Mutations in an antibody Fv directed at a head-tail joining protein

The target was the head-tail joining protein from Paracoccaceae: MSVFSAAMDVIFTNPAMAVEAVWTSADEAQSRPVRLIWKRPDEELSFGQAQIVAETAVADIRVLDLASPRQGDRLAIGALLYEVIGDPRRDREGLIWTMDLTPL

The starting Fv, numbered sequentially along each chain, was: VH: EVKLLESGGGLVKPGGSLKLSCTASGIDISLSYMSWVRQIPEKRLEWVASIYGAGYEEYPDSVAGRFTISRDNVRNILYLQMSSLRSEDTALYYCARGFHLSYWGQGTLVTVSS VL: DIVMTQAAFSNPVTLGTSASISCRSTKSVLRGSGTTRLYWYLQKPGQSPQLLIYQLSNRASGVPNRFSSSGSGTDFTLRISRVEAEDVGVYYCAQDLQLLDTFGGGTKLEIK

Computed backbone of the complex, before any changes:
Amino acid sequence: MSVFSAAMDVIFTNPAMAVEAVWTSADEAQSRPVRLIWKRPDEELSFGQAQIVAETAVADIRVLDLASPRQGDRLAIGALLYEVIGDPRRDREGLIWTMDLTPL
Amino acid sequence: EVKLLESGGGLVKPGGSLKLSCTASGIDISLSYMSWVRQIPEKRLEWVASIYGAGYEEYPDSVAGRFTISRDNVRNILYLQMSSLRSEDTALYYCARGFHLSYWGQGTLVTVSS
Amino acid sequence: DIVMTQAAFSNPVTLGTSASISCRSTKSVLRGSGTTRLYWYLQKPGQSPQLLIYQLSNRASGVPNRFSSSGSGTDFTLRISRVEAEDVGVYYCAQDLQLLDTFGGGTKLEIK
Repeated sequence: MSVFSAAMDVIFTNPAMAVEAVWTSADEAQSRPVRLIWKRPDEELSFGQAQIVAETAVADIRVLDLASPRQGDRLAIGALLYEVIGDPRRDREGLIWTMDLTPL
Repeated sequence: EVKLLESGGGLVKPGGSLKLSCTASGIDISLSYMSWVRQIPEKRLEWVASIYGAGYEEYPDSVAGRFTISRDNVRNILYLQMSSLRSEDTALYYCARGFHLSYWGQGTLVTVSS
Repeated sequence: DIVMTQAAFSNPVTLGTSASISCRSTKSVLRGSGTTRLYWYLQKPGQSPQLLIYQLSNRASGVPNRFSSSGSGTDFTLRISRVEAEDVGVYYCAQDLQLLDTFGGGTKLEIK
């Protein structure tokens, strides 16, 4: 087990760093619980009487936990529902999927 | 094989209440986006409730405050509690699974009539 | 609200020929991310609806490849090549933008 792989295991098992979510494949043939790192843009904009907030988010999931994520897959994270946009990307080590998310 | 079976429909007077059930097999409803959709006979389909995740519920304005979706994750049963029923609630009520409504039951008929 | 509009009837078709069913929305159902949130369902006589097409062009499991769907952000077409007797029924389009499911009124496919 590489030092990188061991570090990722620690991060994804830590409830302060990773959250529980439900992944659903785009064709809805599969659903399963997953743990992921949920990264929301640290951005908030206020204009006059209204607040405009950009809602794009990013999720990291271990390849061991989710082998083949695709565009159009869904993630339920708490009360928020997301759709995976674009192709998921692997890290250099091939251990982590990074996915761009748009709110439903 | 996913199977959804609705029950609990019947005749009820305006202002009355009725609870529908949907027994699911072949899926785990606790991991599913589950919905109720109704069909006015020979007419359009209308979404009426959804439940997902840890129990988050959604409703259109037409039924908000009158209908409550719920589930028993152990028995794998989805419910729709309807109250303050009106004649326009008369419809065939379907249980459906997925964001794409990929699986449907056979429906249970609710008739609201004086 | 997004309104989905369909004609109530298609022109009757001869078995083995092609049919097209149109659907229009009052607003785009294309997400800025590239996903078109358009769906097609078939309700055969005496049956519940069944999913045919999800997210514009993806066939649901078990749906024959003679069913296809195309369109832009507001105008959509379901095409059925080589129509068979079992294709008779009512075809619904739908959208689910922001989880506000809305359905078209349905188009009945008739065989000559």

All structures and binding effects were computed rather than measured, and may be mistaken.

(1) Light p.Thr35Leu and p.Arg37Tyr replaced two CDR-L1 partners of target Glu83: Thr35 hydrogen-bonded to it, and Arg37 formed a salt bridge. The predicted verdict for binding was impairment, and the starting Fv remained the parent, the best design so far. Both new residues packed against target Glu83, with Tyr37 also hydrogen-bonding to it and touching target Leu104. Bulky, more hydrophobic groups may have suited this acidic site poorly.

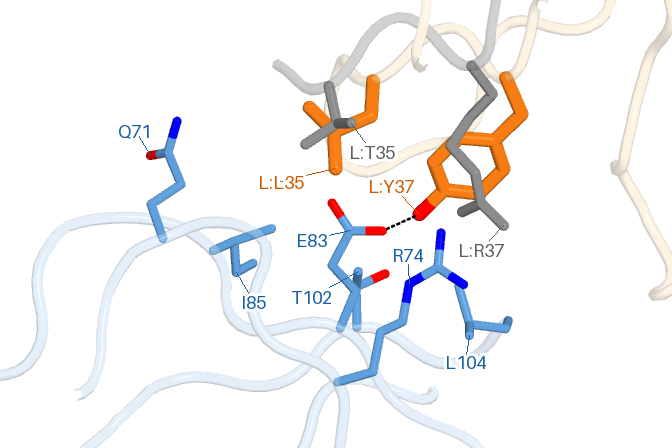
Light p.Arg37Tyr and p.Thr35Leu near target Arg74, Glu83 and Leu104, with old side chains gray, new ones orange and target residues blue. Each close-up shows one of several predicted models, with close polar atoms joined by dashes; some don't hold up in repeat predictions, and the text doesn't count them.

(2) Heavy p.Tyr52Ile and p.His100Phe were combined with light p.Gln98His. Tyr52 had contacted target Ala79 and Leu81, His100 had hydrogen-bonded to target Ala26 and Glu28, and Gln98 had touched target Leu104. Predicted association was favored over the parent's, and all three mutations were kept. Ile52 met target Val22 and Ala76, Phe100 lay against target Asp27 and Glu28, and His98 made no lasting contact. Heavy Gly55 and Tyr56 gained backbone hydrogen bonds with target Gly78, suggesting that CDR-H2 sat more snugly.

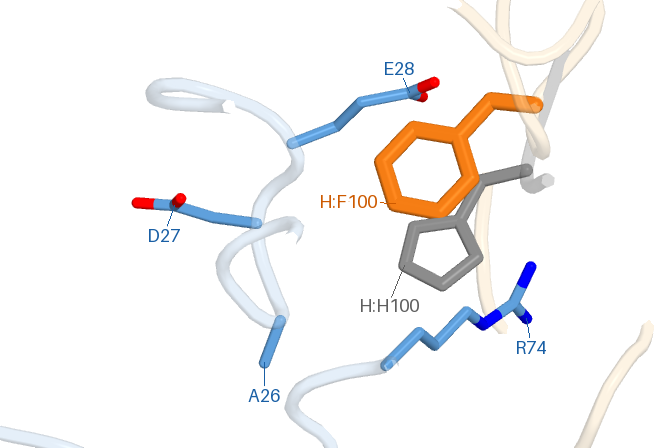
Heavy p.His100Phe beside target Ala26, Asp27 and Glu28.

(3) Heavy p.Phe99Glu removed a ring packed against target Thr24, Glu28, Arg74 and Leu81, while light p.Asp96Arg replaced a salt-bridge partner of that arginine. The modelled grip loosened greatly, and the parent was retained. No reliable pose emerged. Repulsion was a plausible cause, since the mutations would place an acid near target Glu28 and a base near target Arg74.

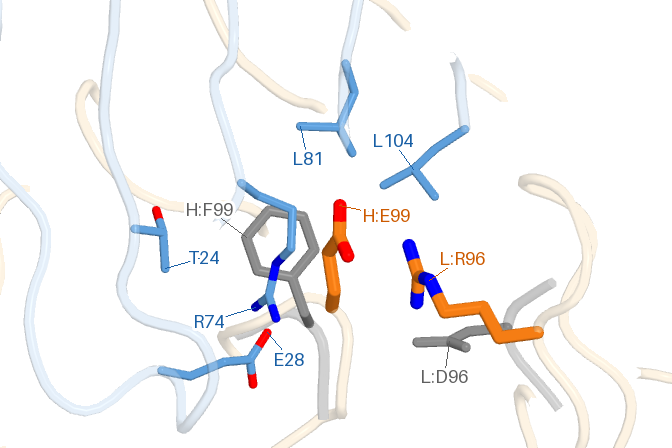
Heavy p.Phe99Glu and light p.Asp96Arg with target Glu28, Arg74 and Leu81.

(4) Heavy p.Ser32Asn changed a residue without stable contacts, and heavy p.Gly55Ala one whose backbone bonded to target Gly78. The pair was a predicted gain for binding and was carried forward. Asn32 found no partner, whereas Ala55 kept the bond and added packing against target Ala79. That small nonpolar contact may have helped, although neither mutation was tested alone.

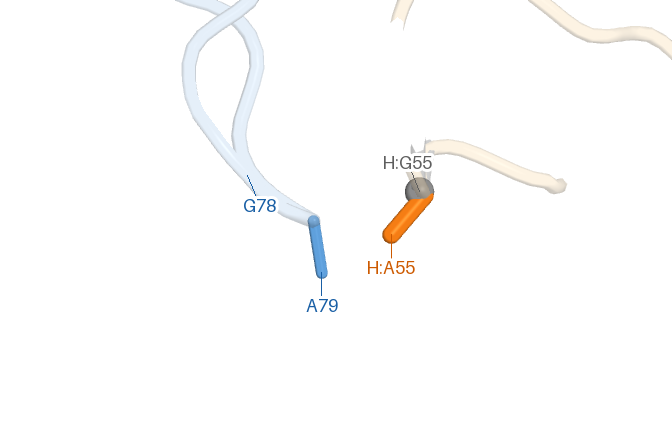
Heavy p.Gly55Ala beside target Gly78 and Ala79.

(5) Light p.Thr35Ser, p.Leu99Met and p.Leu100Arg altered residues that lacked persistent target contacts in the parent. The variant was predicted to bind more strongly and became the parent. Only Met99 engaged the target, at Leu104. Its flexible hydrophobic side chain may have reached that leucine more easily, but indirect effects of the other mutations could not be excluded.

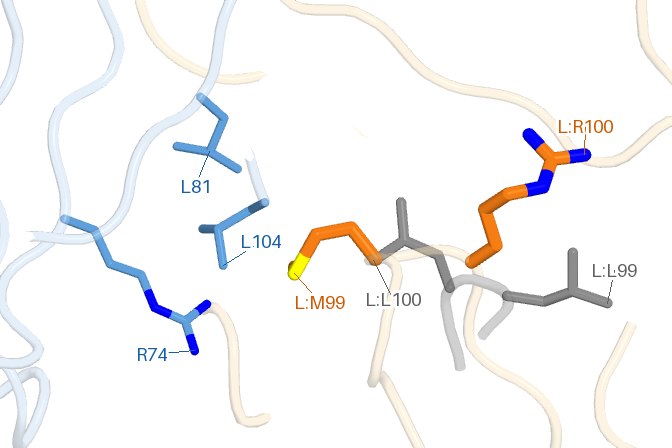
Light p.Leu99Met and p.Leu100Arg near target Arg74, Leu81 and Leu104, with the earlier binder superposed on the variant's pose.

(6) Heavy p.Ala54His and p.Gly98Asn enlarged residues that grazed target Gly78 and Glu28, respectively, and light p.Met99Trp enlarged a partner of target Leu104. Together they pushed predicted binding sharply downward and were discarded. The complex could not be modelled with confidence, so crowding by the larger side chains remained a conjecture.

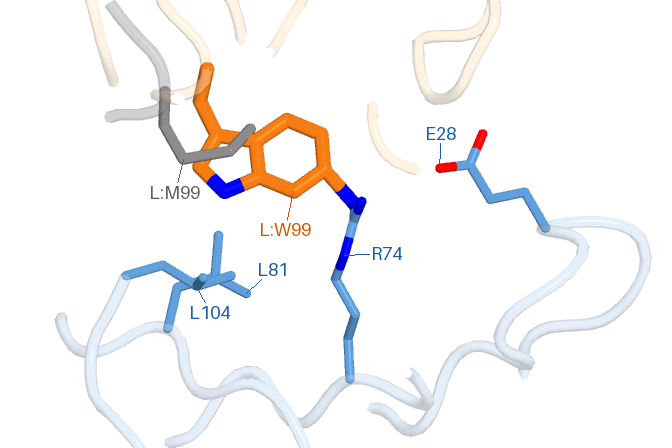
Light p.Met99Trp with target Arg74, Leu81 and Leu104.

(7) Heavy p.Tyr33Asp and p.Tyr56Ala removed two rings, the first resting on target Leu81 and the second spanning target Ala79, Leu80 and Leu81. The computed verdict for binding was severe impairment, and the parent stood. The pose shifted, Asp33 formed a salt bridge with target Arg74, and Ala56 no longer reached target Leu80. The new charge pair apparently could not replace aromatic cover of this hydrophobic patch.

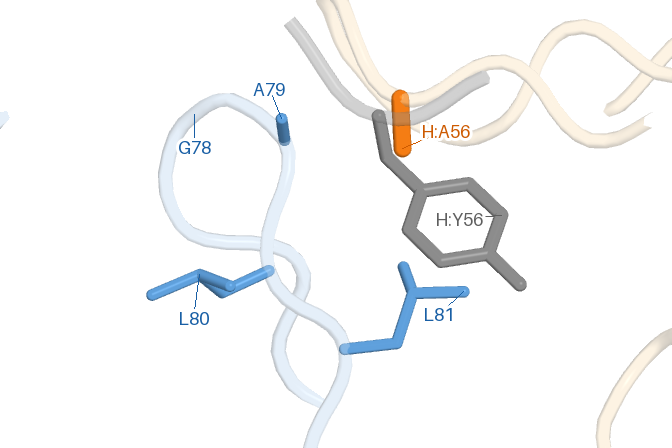
Heavy p.Tyr56Ala against target Gly78, Ala79, Leu80 and Leu81.

(8) Heavy p.Tyr33Phe and p.Phe99Tyr respectively removed and added a hydroxyl on rings that both touched target Leu81. Predicted association was on par with that of the parent, which was kept. Both new rings preserved the old contacts, suggesting that the hydroxyls mattered little to this packing.

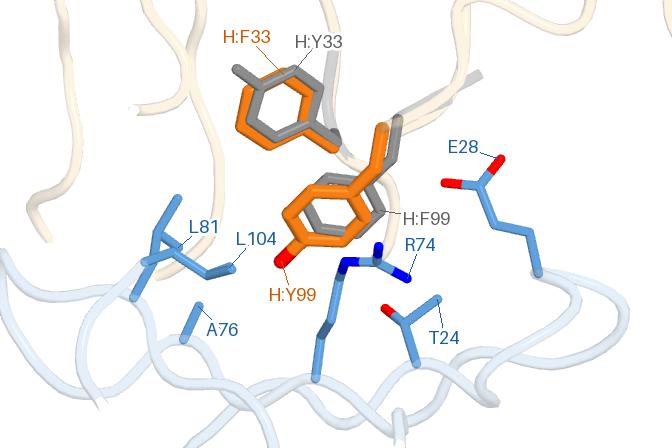
Heavy p.Phe99Tyr and p.Tyr33Phe among target Thr24, Glu28, Arg74 and Leu81.

(9) Heavy p.Ile52Pro and p.Ala55Val changed residues lying against target Ala76 and Ala79. With them, light p.Arg31Asp replaced an arginine that formed a salt bridge with target Glu83, bonded to the backbone of target Pro103 and touched target Leu104. The predicted grip loosened markedly, and the variant was dropped. No dependable pose was obtained. Distortion of CDR-H2 or repulsion between Asp31 and target Glu83 could have contributed.

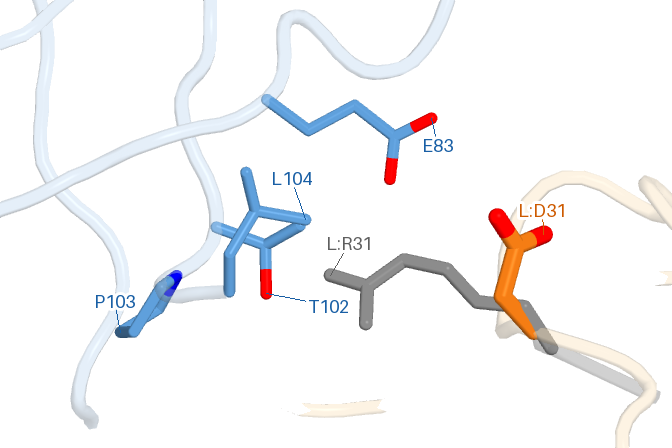
Light p.Arg31Asp, superposed on the parent's pose, near target Glu83, Pro103 and Leu104.

(10) Heavy p.Ala54Gln and p.Phe99Val were joined by light p.Gln55Glu. Ala54 and Gln55 had only brushed target Gly78 and Arg74, respectively, whereas Phe99 had packed broadly. The set was predicted to be binding-neutral and was not adopted. Val99 packed only against target Arg74 but kept the backbone bond to target Glu28; Gln54 remained peripheral and Glu55 had no steady partner. The ring thus seemed dispensable, at least in this combination.

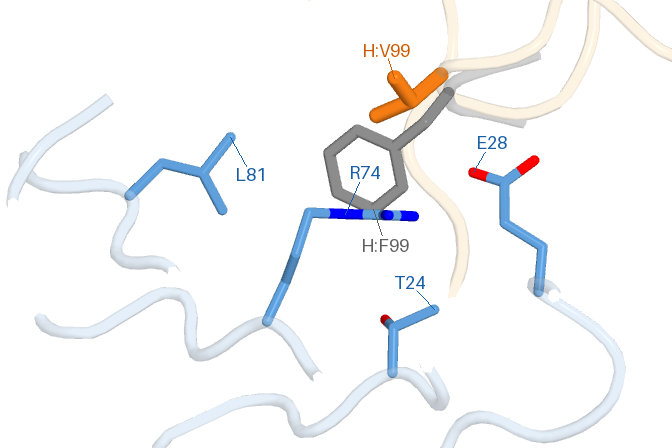
Heavy p.Phe99Val with target Thr24, Glu28, Arg74 and Leu81.

(11) Heavy p.Leu31Lys and p.Ser102Arg accompanied light p.Arg31His. Leu31 had packed against target Arg32 and Pro33, Ser102 had grazed target Glu28, and light Arg31 had paired with target Glu83. The variant was predicted to bind far less strongly than the parent and was set aside. Its placement was uncertain, but a lysine beside target Arg32 may have exchanged nonpolar packing for repulsion.

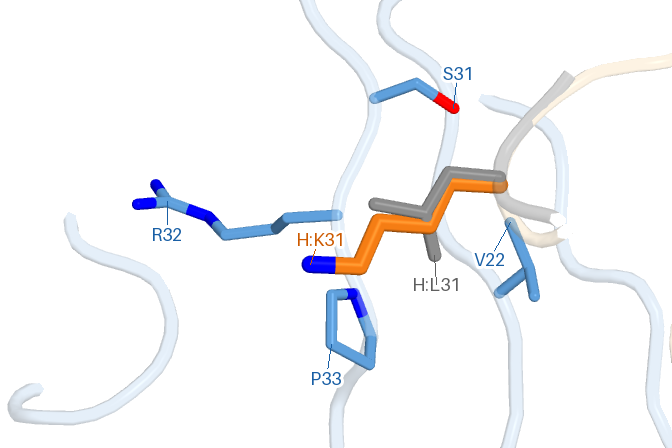
Heavy p.Leu31Lys, superposed on the parent's pose, near target Ser31, Arg32 and Pro33.

(12) Heavy p.Tyr56Phe trimmed the residue covering target Ala79 to Leu81, and light p.Arg31Gly removed the side chain reaching target Glu83, Pro103 and Leu104. Predicted binding moved essentially nowhere, and the parent stayed. Phe56 kept all its contacts except target Leu80, while Gly31 made none. Light Ser33 gained a hydrogen bond to target Glu83, perhaps offsetting the lost salt bridge.

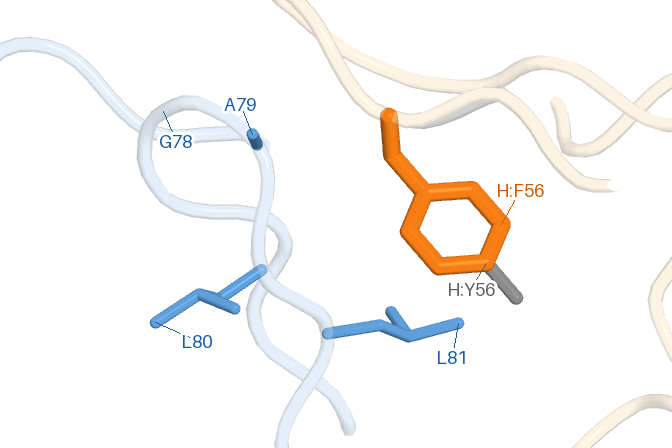
Heavy p.Tyr56Phe beside target Ala79, Leu80 and Leu81.

(13) Heavy p.Asp28Thr and light p.Gly32Ser changed residues without regular contacts, while light p.Arg37Leu removed a salt bridge to target Glu83. The predicted verdict for binding was no appreciable change, and the parent was retained. None of the new residues engaged the target steadily, but light Ser33 again bonded to target Glu83. Arg37 had also lain near target Arg74, so relief of repulsion may have balanced the lost attraction.

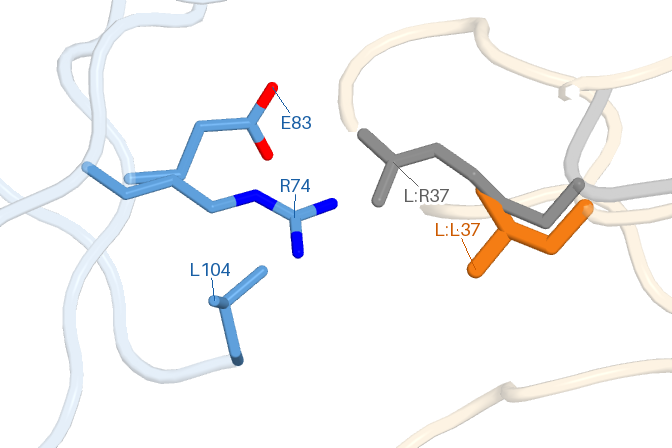
Light p.Arg37Leu near target Arg74, Glu83 and Leu104.

(14) Heavy p.Tyr33Asn removed a ring from target Leu81, and heavy p.Gly53Val enlarged a residue skimming target Val22 and Ala76. Predicted association was strongly disfavored relative to the parent, which was kept. Val53 packed against both neighbors, but heavy Ile52 lost target Ala76 and heavy Ala55 lost its bond to target Gly78. Asn33 merely brushed target Arg74. Loss of the ring, as in variant 7, or displacement of CDR-H2 may have been responsible.

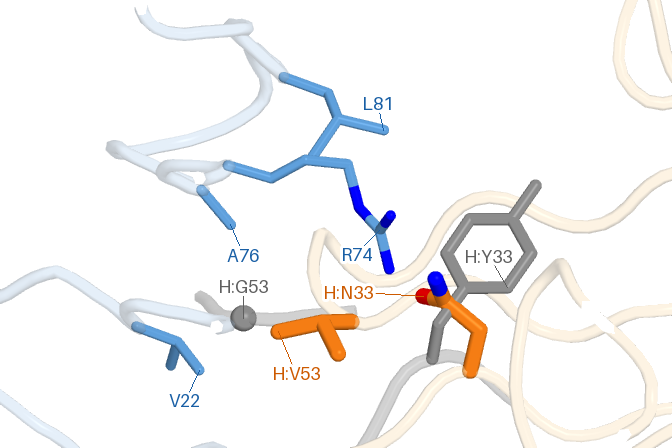
Heavy p.Gly53Val and p.Tyr33Asn with target Val22, Arg74, Ala76 and Leu81.

(15) Heavy p.Gly98Leu and p.Phe99Ile altered neighbors of target Glu28, and light p.Arg31Lys shortened a partner of target Glu83. The combination was a large predicted loss for binding and was rejected. No trustworthy pose was available to explain it. Because variants with heavy Val99 or light Gly31 had been tolerated, suspicion fell on replacing heavy Gly98, which may have supplied needed space or backbone flexibility.

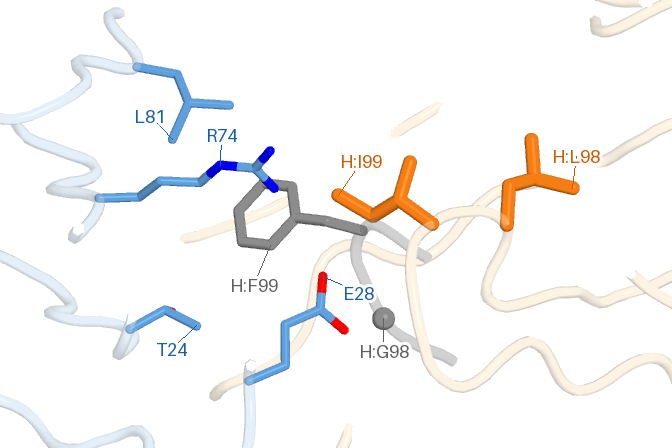
Heavy p.Phe99Ile and p.Gly98Leu near target Thr24, Glu28, Arg74 and Leu81.

(16) Heavy p.Ala55Asp and p.Phe100His were combined with light p.Ser33Asn. Ala55 had contacted target Gly78 and Ala79, Phe100 had covered target Asp27 and Glu28, and Ser33 had grazed target Glu83. The variant was predicted to bind less strongly than the parent and was not kept. Asp55 retained the old contacts, while His100 and Asn33 added hydrogen bonds to target Glu28 and Glu83, respectively. Lost packing on target Asp27, or the cost of desolvating Asp55, may have outweighed those bonds.

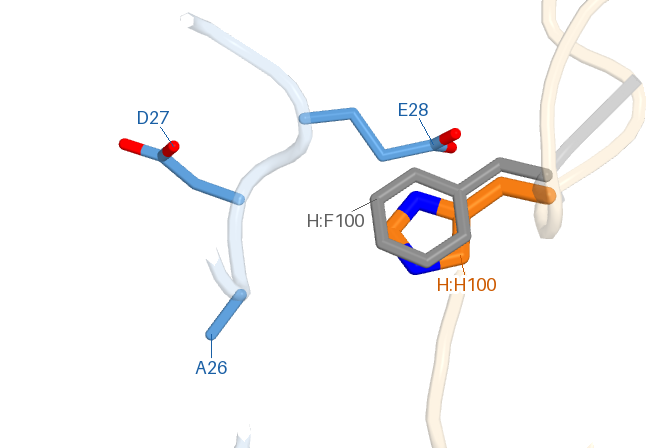
Heavy p.Phe100His beside target Ala26, Asp27 and Glu28.

The best design was variant 5, which included the mutations of variants 2 and 4. Its interface was modelled with confidence, and it was predicted to bind far better than the starting Fv.

Its sequence was: VH: EVKLLESGGGLVKPGGSLKLSCTASGIDISLNYMSWVRQIPEKRLEWVASIIGAAYEEYPDSVAGRFTISRDNVRNILYLQMSSLRSEDTALYYCARGFFLSYWGQGTLVTVSS VL: DIVMTQAAFSNPVTLGTSASISCRSTKSVLRGSGSTRLYWYLQKPGQSPQLLIYQLSNRASGVPNRFSSSGSGTDFTLRISRVEAEDVGVYYCAQDLHMRDTFGGGTKLEIK

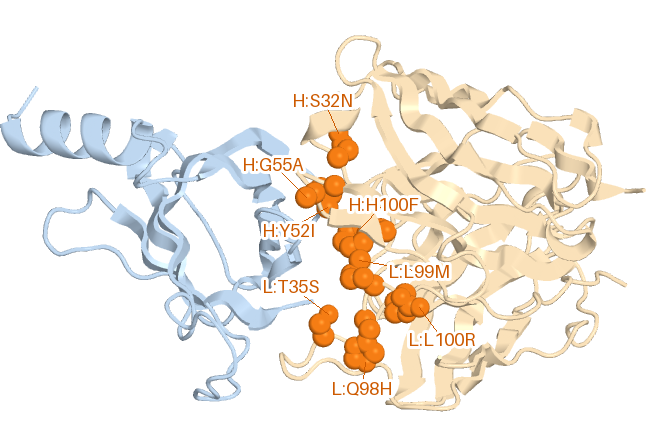
The final complex, with the target pale blue, the binder pale orange and side chains that differ from the start as orange spheres.

Overall, the predictions favored nonpolar cover of the target surface from Ala76 to Leu81. This came from aromatic rings at heavy 33 and 56, isoleucine at heavy 52 and alanine at heavy 55, supported by backbone bonds to target Gly78. They also favored heavy Leu31 against target Arg32 and Pro33, heavy Phe100 over target Asp27 and Glu28, and light Met99 on target Leu104. Heavy Arg97 and the backbones of heavy 99 and 100 hydrogen-bonded to target Glu28, with heavy 99 accepting phenylalanine, tyrosine or valine. Either light-chain salt bridge to target Glu83 appeared expendable.

The predictions disfavored variants that put small polar residues at heavy 33, enlarged heavy Gly53 or Gly98, or introduced charge at heavy 31, 55 or 99. Because every variant combined mutations, these positional preferences remained inferences.